# Fitting a nanobody to TonB, side chain by side chain

How does a binder grip a surface that is both greasy and charged? This site on Methylobacterium TonB mixes hydrophobic helix side chains, a strand with an available backbone edge, and scattered acids and bases. A binder has to cover the nonpolar parts without stranding polar groups away from water.

Here the binder is a 116-residue nanobody, changed by a script, with each variant compared against the running best. All structures and binding outcomes are computational predictions, with no experiments behind them. Numbering is sequential along each chain and follows no antibody scheme.

Target: MSSRLLTHGTVLLGLLLVPWPAQARTGVTPAVRNWLSALVTRIDAVDRTDRRGETRGAAGTVVVRVAIAPDGSVRQAEIESSSGSPGLDRRALRAVRGASPFKPPPAELLAETGVADLSVPVQFGP

Starting nanobody: QVQLQESGGGLVQAGGSLRLSCVASGRDFSDDTMVWFRQAPGKERKFVAAIVGTSTFYAESVKGRFTISRDNAKNTVHLQMNSLKPEDTAVYYCHSEDPSGLESYWGKGTQVTVSS

In silico complex, binder last:
Amino acid sequence: MSSRLLTHGTVLLGLLLVPWPAQARTGVTPAVRNWLSALVTRIDAVDRTDRRGETRGAAGTVVVRVAIAPDGSVRQAEIESSSGSPGLDRRALRAVRGASPFKPPPAELLAETGVADLSVPVQFGP
Amino acid sequence: QVQLQESGGGLVQAGGSLRLSCVASGRDFSDDTMVWFRQAPGKERKFVAAIVGTSTFYAESVKGRFTISRDNAKNTVHLQMNSLKPEDTAVYYCHSEDPSGLESYWGKGTQVTVSS
Repeated sequence: MSSRLLTHGTVLLGLLLVPWPAQARTGVTPAVRNWLSALVTRIDAVDRTDRRGETRGAAGTVVVRVAIAPDGSVRQAEIESSSGSPGLDRRALRAVRGASPFKPPPAELLAETGVADLSVPVQFGP
Repeated sequence: QVQLQESGGGLVQAGGSLRLSCVASGRDFSDDTMVWFRQAPGKERKFVAAIVGTSTFYAESVKGRFTISRDNAKNTVHLQMNSLKPEDTAVYYCHSEDPSGLESYWGKGTQVTVSS
């Protein structure tokens, strides 16, 4: 029996199985970039489905303080910086609260209190 | 070869200001997400601020005091730190992630020490 045939077949199969315990890359929490992009996208999607259109066509930025638990639930949302429009401010809070739950925040975003405590810009228009 | 180099740290009294810079080299970083982290002695590295596209994000602990900005012509990201407090004492690290998420880089850090 040629050891070449057994060595090639067995070694290749063993290497493919052994060096990939697979779990090192599965279920990975998104990097800070990916999570922040997903957060913005989720808020925008919720806002677009909101039927209370009194501020349609308005433009501005509302900065919302948001506290997000490790499970992605919103624990606190409040206006940090008004757009100057009470209507846009309320719309921003509804979108942020309605977006709960978010994906779990990566550990690097968790404050000492155990939540992701962030200032998030919510932009409207044009 | 890609490198990130922080500068602008130092010793400052509480209430003072510092401006950190992170100069990137080796390629264009205009489309990268740029992040500032900080690490106090004996603590885990914590998020400070980020630029994702045109949007800026802040940890609540630095909101209103720190401003992140980028100058793509100089391949540089800044962190303007005002009203500094002793709890801001840390090594500040610049971090980049390319748009695909396949490449990321860390700077070596710059020390910020805020005395009372």

## Round 1: What does Y105G do in CDR3?

Result: The modelled interface improves greatly, and this becomes the running best. Neither tyrosine nor glycine holds a steady contact with TonB, so contacts don't explain the gain. Glycine may let the loop settle differently.

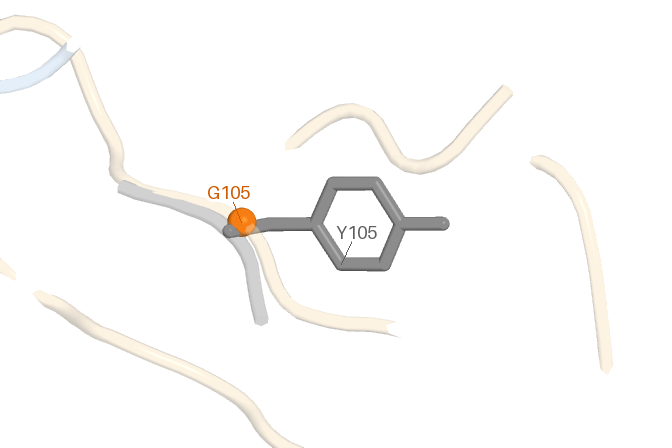
Y105G is overlaid with no target residue nearby; in close-ups, old side chains are gray, new ones orange and target residues blue. The close-ups each come from a single predicted structure, whose polar contacts are dashed; a bond that most other predictions lack is treated as absent in the text.

## Round 2: How do F57Y and S104E fare together?

Result: Predicted affinity falls sharply, and no reliable pose emerges. In CDR2, F57 had rested on target L36, V40, V120 and P121, a greasy patch that may not suit a hydroxyl. CDR3's S104 only grazed target T29. Either change could be responsible.

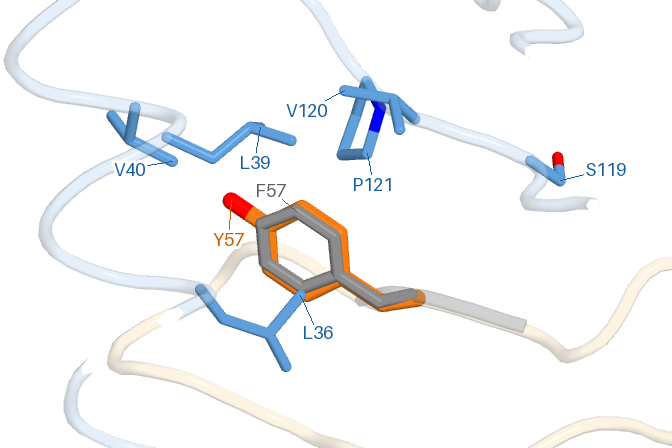
F57Y is overlaid on the earlier pose near target L36, V40, V120 and P121.

## Round 3: What happens with P99D in CDR3?

Result: The variant underperforms badly in silico. The backbone of P99 had hydrogen-bonded to target R33, and with aspartate the binder's placement becomes uncertain. An acid near arginine looks attractive, but proline's rigidity may matter more.

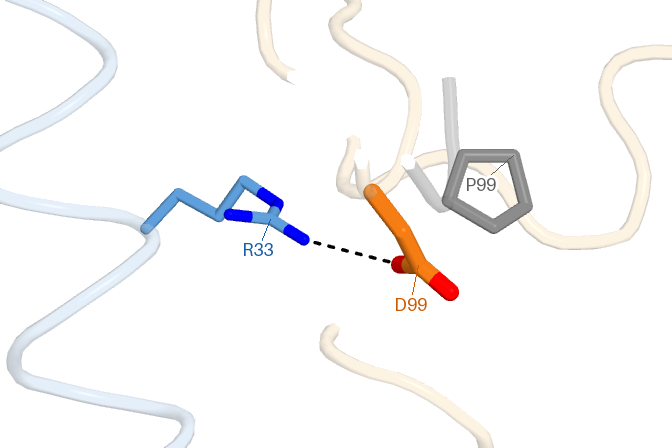
P99D is shown beside target R33.

## Round 4: What comes of S55R with E103H?

Result: Predicted affinity rises, and both changes are carried forward. CDR2's S55 only brushed target P121 and Q123, whereas arginine lies against both, reaches V40 and hydrogen-bonds to Q123. CDR3 position 103 has no steady contact before or after, and binder R45 loses its salt bridge to target E108. Arginine's reach is the likelier explanation, though it isn't tested alone here.

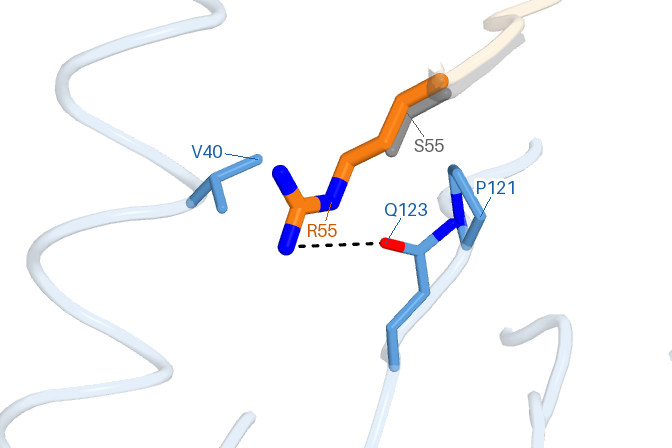
S55R is shown with target V40, P121 and Q123.

## Round 5: How does CDR2 take T56W and Y58L?

Result: The modelled interface deteriorates severely. Tryptophan settles against target V63 and P121, where threonine only skimmed P121, and L58 keeps the backbone hydrogen bond to target S119. However, binder R55 loses P121 and Q123, and binder K63 nears the like-charged target R65. The new packing may displace more useful contacts.

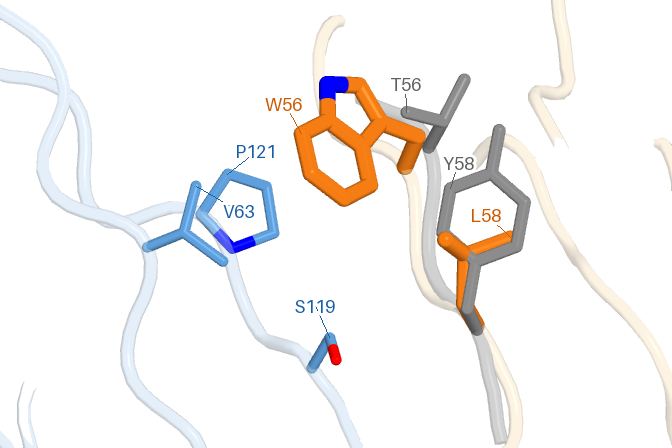
T56W and Y58L are shown with target V63, S119 and P121.

## Round 6: What about T33Q with Y58Q?

Result: Predicted affinity drops steeply, with no dependable pose. CDR1's T33 had leaned on target R33, while Y58 paired its backbone with target S119. Flexible glutamine may suit either spot poorly, but the effects can't be separated.

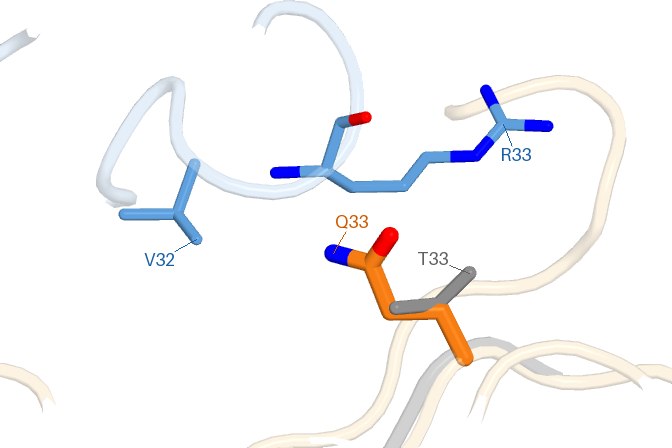
T33Q is overlaid on the earlier pose near target V32 and R33.

## Round 7: What does R55D do?

Result: It underperforms by a wide margin in silico, and the complex has no settled arrangement. Arginine had spanned target V40, P121 and Q123. Aspartate is probably too short to do that, and it would bring negative charge close to nonpolar surface.

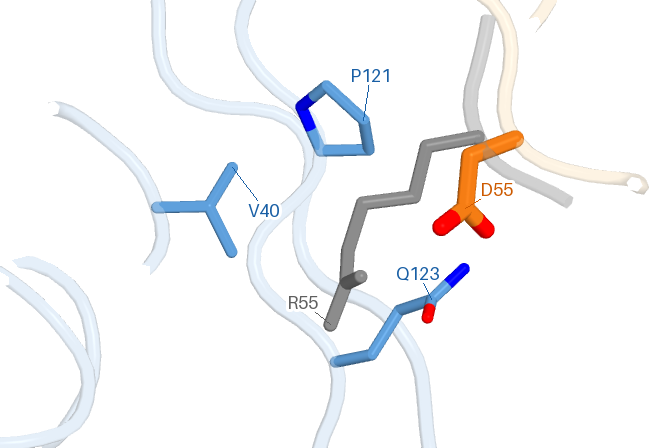
R55D is overlaid on the earlier pose near target V40, P121 and Q123.

## Round 8: How does P99D behave on the current running best?

Result: Again, predicted affinity falls a long way. This time there is a pose, and D99 retains the backbone hydrogen bond to target R33. That bond alone apparently isn't enough, which points toward a role for proline in shaping the loop.

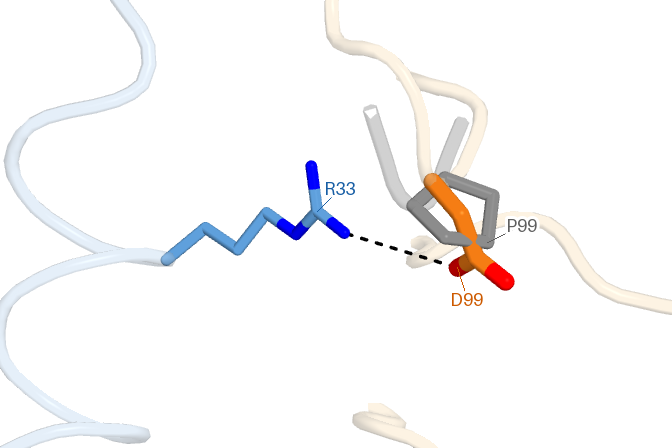
P99D is shown next to target R33.

## Round 9: What follows from Y58R?

Result: The modelled interface deteriorates. Arginine keeps the backbone bond to target S119 and adds a salt bridge to target E80. Meanwhile, framework residues F47 and K63 lose their packing on target L118 and S119, respectively. The new ion pair seems not to repay those losses.

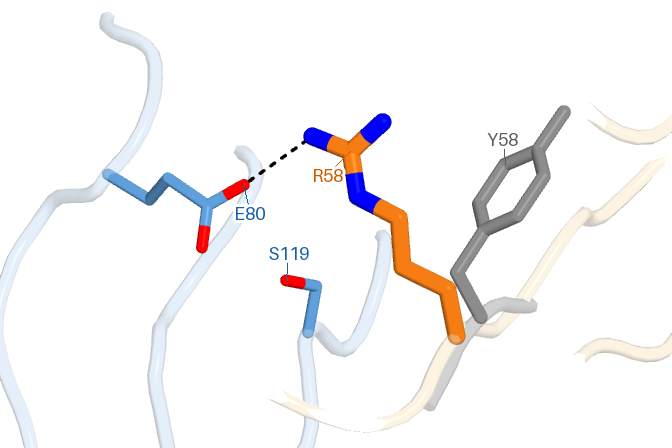
Y58R is shown with target E80 and S119.

## Round 10: How do R55Y and F57V perform?

Result: The pair underperforms heavily in silico and yields no trustworthy pose. It replaces both the arginine that reached target Q123 and the ring covering target L36, V40, V120 and P121. Valine may underfill that patch, though tyrosine could also contribute.

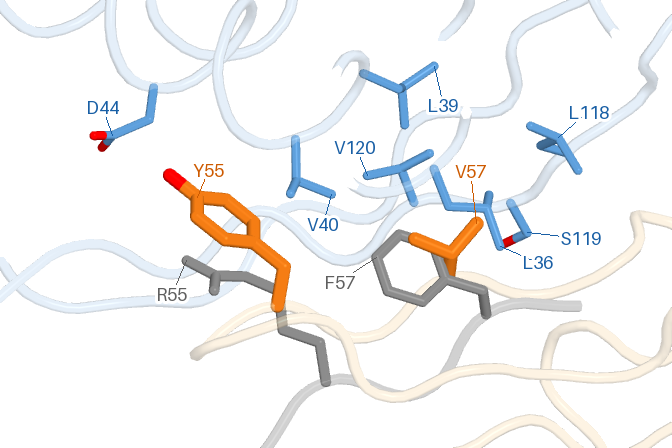
R55Y and F57V are shown with target residues including L36, L39, V40 and V120.

## Round 11: What does F57Y do alone?

Result: Predicted affinity plunges, and the pose is again unresolved. A single added hydroxyl is enough on this background. Among target L36, V40, V120 and P121, it would probably be crowded or buried without a hydrogen-bond partner.

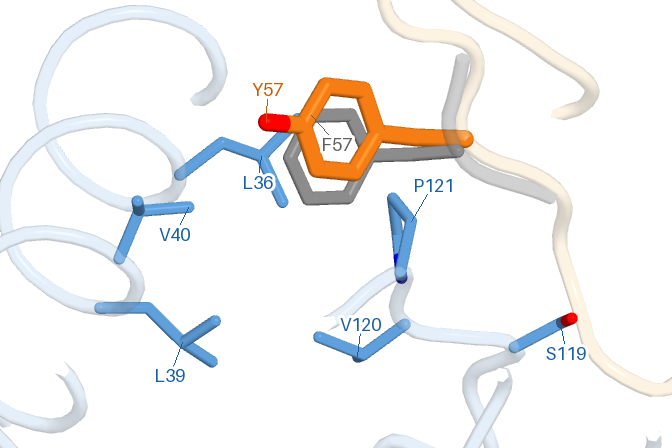
F57Y is overlaid on the earlier pose among target L36, V40, V120 and P121.

## Round 12: What happens with A59K and P99N?

Result: The modelled interface deteriorates markedly. In CDR2, lysine only skims target D117 and L118, as alanine did. N99 preserves the backbone bond to target R33, but binder F57 slips off target V120. This fits a preference for proline at 99, although A59K may share the blame.

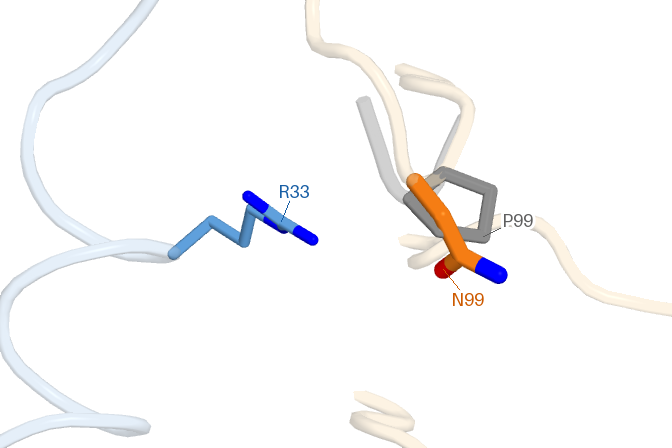
P99N is shown beside target R33.

## Round 13: Where do V52S and R55P lead?

Result: Predicted affinity falls drastically, leaving no credible pose. CDR2's V52 had packed against target L36, and R55 against target V40, P121 and Q123. Serine offers less nonpolar surface, while proline lacks reach and constrains the loop, so either could hurt.

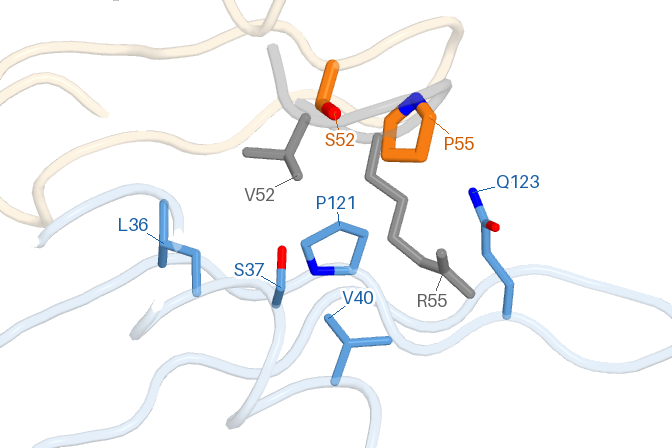
V52S and R55P are overlaid on the earlier pose near target L36, V40, P121 and Q123.

## Round 14: How does CDR3 respond to E97N?

Result: The variant underperforms substantially in silico. Glutamate lightly touched target T29, P30 and R33, and asparagine grazes only R33. Binder R45 regains its salt bridge to target E108, but F57 loses target V120. Negative charge near R33 may matter more than those faint contacts suggest.

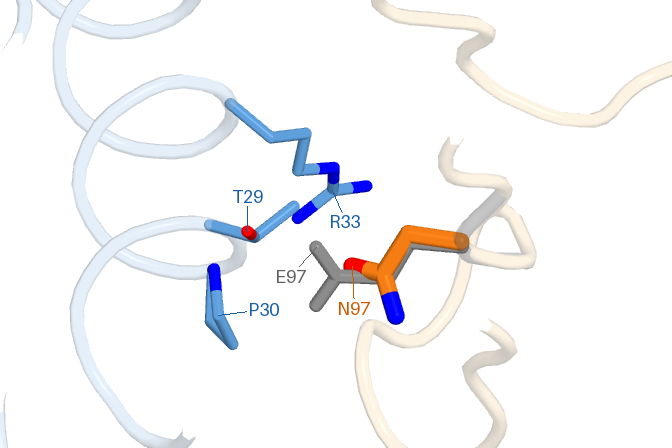
E97N is shown with target T29, P30 and R33.

## Round 15: What is the effect of Y58V?

Result: Predicted affinity falls considerably, even though the backbone bond to target S119 survives. Binder F57 picks up target L39, but K63 loses target S119, and binder K43 loses its salt bridge to target E112. Tyrosine may help position the surrounding interface.

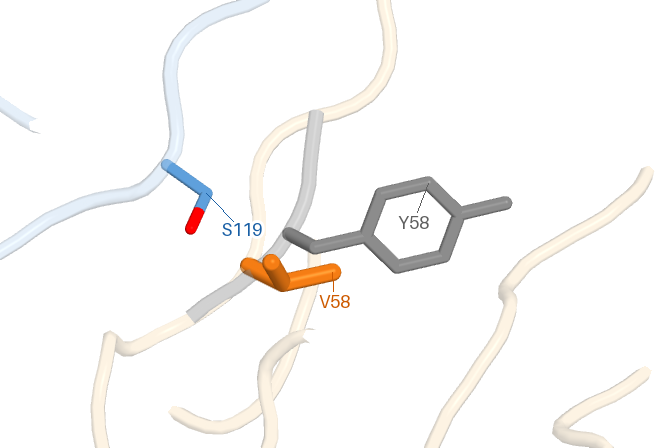
Y58V is shown beside target S119.

## Round 16: How do R55L and H95T fare?

Result: The modelled interface deteriorates sharply. Leucine keeps target P121 but gives up V40 and Q123, including the hydrogen bond. In CDR3, threonine loses histidine's faint touch on target T29. The shorter reach at 55 is a plausible cause, but it isn't isolated.

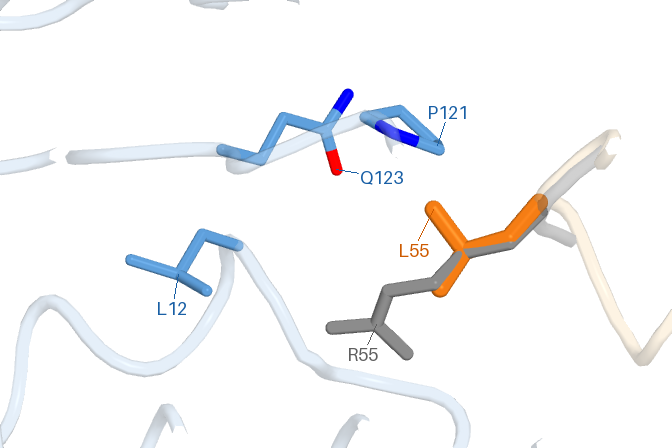
R55L is overlaid on the new pose with target L12, P121 and Q123.

## Round 17: What comes of V52T with Y58W?

Result: The pair underperforms severely in silico, and its placement is uncertain. Threonine puts a hydroxyl where valine met target L36, while tryptophan adds bulk at the backbone pairing with target S119. Their contributions can't be told apart.

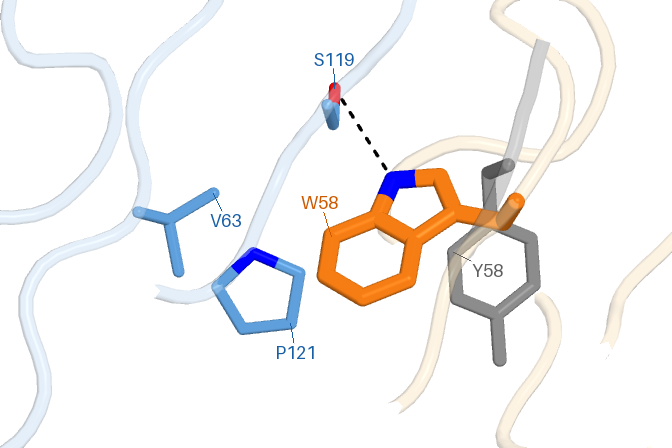
Y58W is shown with target V63, S119 and P121.

## Round 18: What do V52L and T56Y do?

Result: The pair outperforms the running best in silico and replaces it. Leucine keeps valine's contact with target L36 and extends to S37. Y56 only brushes target S119 and P121, where threonine brushed P121. The hydrogen bond to target Q123 passes from binder R55 to T54. Fuller helix packing may explain the gain, though neither change is tested alone.

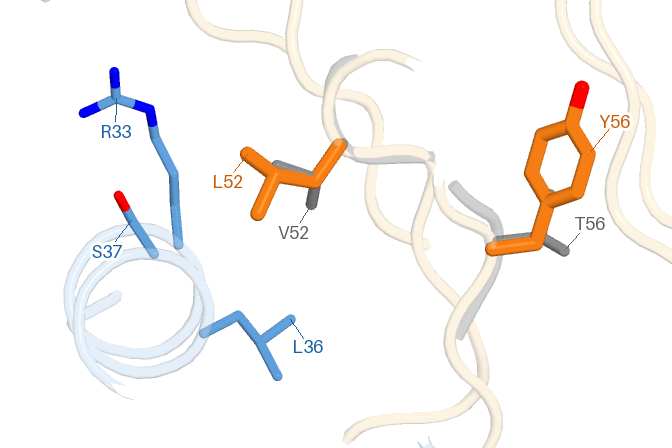
V52L and T56Y are overlaid on the new pose with target R33, L36 and S37.

## What this target wants from a binder

The best design overall carries V52L, S55R, T56Y, E103H and Y105G. Its modelled interface is confidently placed and greatly improved over the start.

Final nanobody: QVQLQESGGGLVQAGGSLRLSCVASGRDFSDDTMVWFRQAPGKERKFVAAILGTRYFYAESVKGRFTISRDNAKNTVHLQMNSLKPEDTAVYYCHSEDPSGLHSGWGKGTQVTVSS

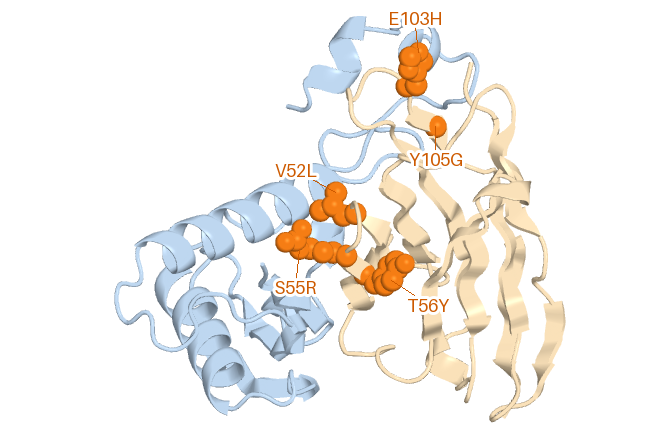
The final complex shows TonB in pale blue, the nanobody in pale orange and the changed side chains as orange spheres.

The predictions favor a nonpolar core in CDR2, with phenylalanine at 57 covering target L36, V40, V120 and P121, and an aliphatic side chain at 52 against L36. Beside them, the long arginine at 55 reaches target V40, P121 and Q123. Tyrosine is preferred at 58, even though several replacements keep its backbone bond to target S119.

In CDR3, the models favor proline at 99 and glutamate at 97, which ends up salt-bridged to target R33. They also prefer glycine to tyrosine at 105, for reasons the contacts leave open.

The framework supplies contacts that no round tests directly. F37 and F47 cover target V32, with F47 also meeting L36, L109 and L118. Binder K43, R45 and E60 form salt bridges with target E112, E108 and R65, respectively.

The predictions argue against a hydroxyl at 57, aspartate at 55 or 99, and asparagine at 97. They also give little reason to chase a new salt bridge or extra bulk when it costs packing nearby.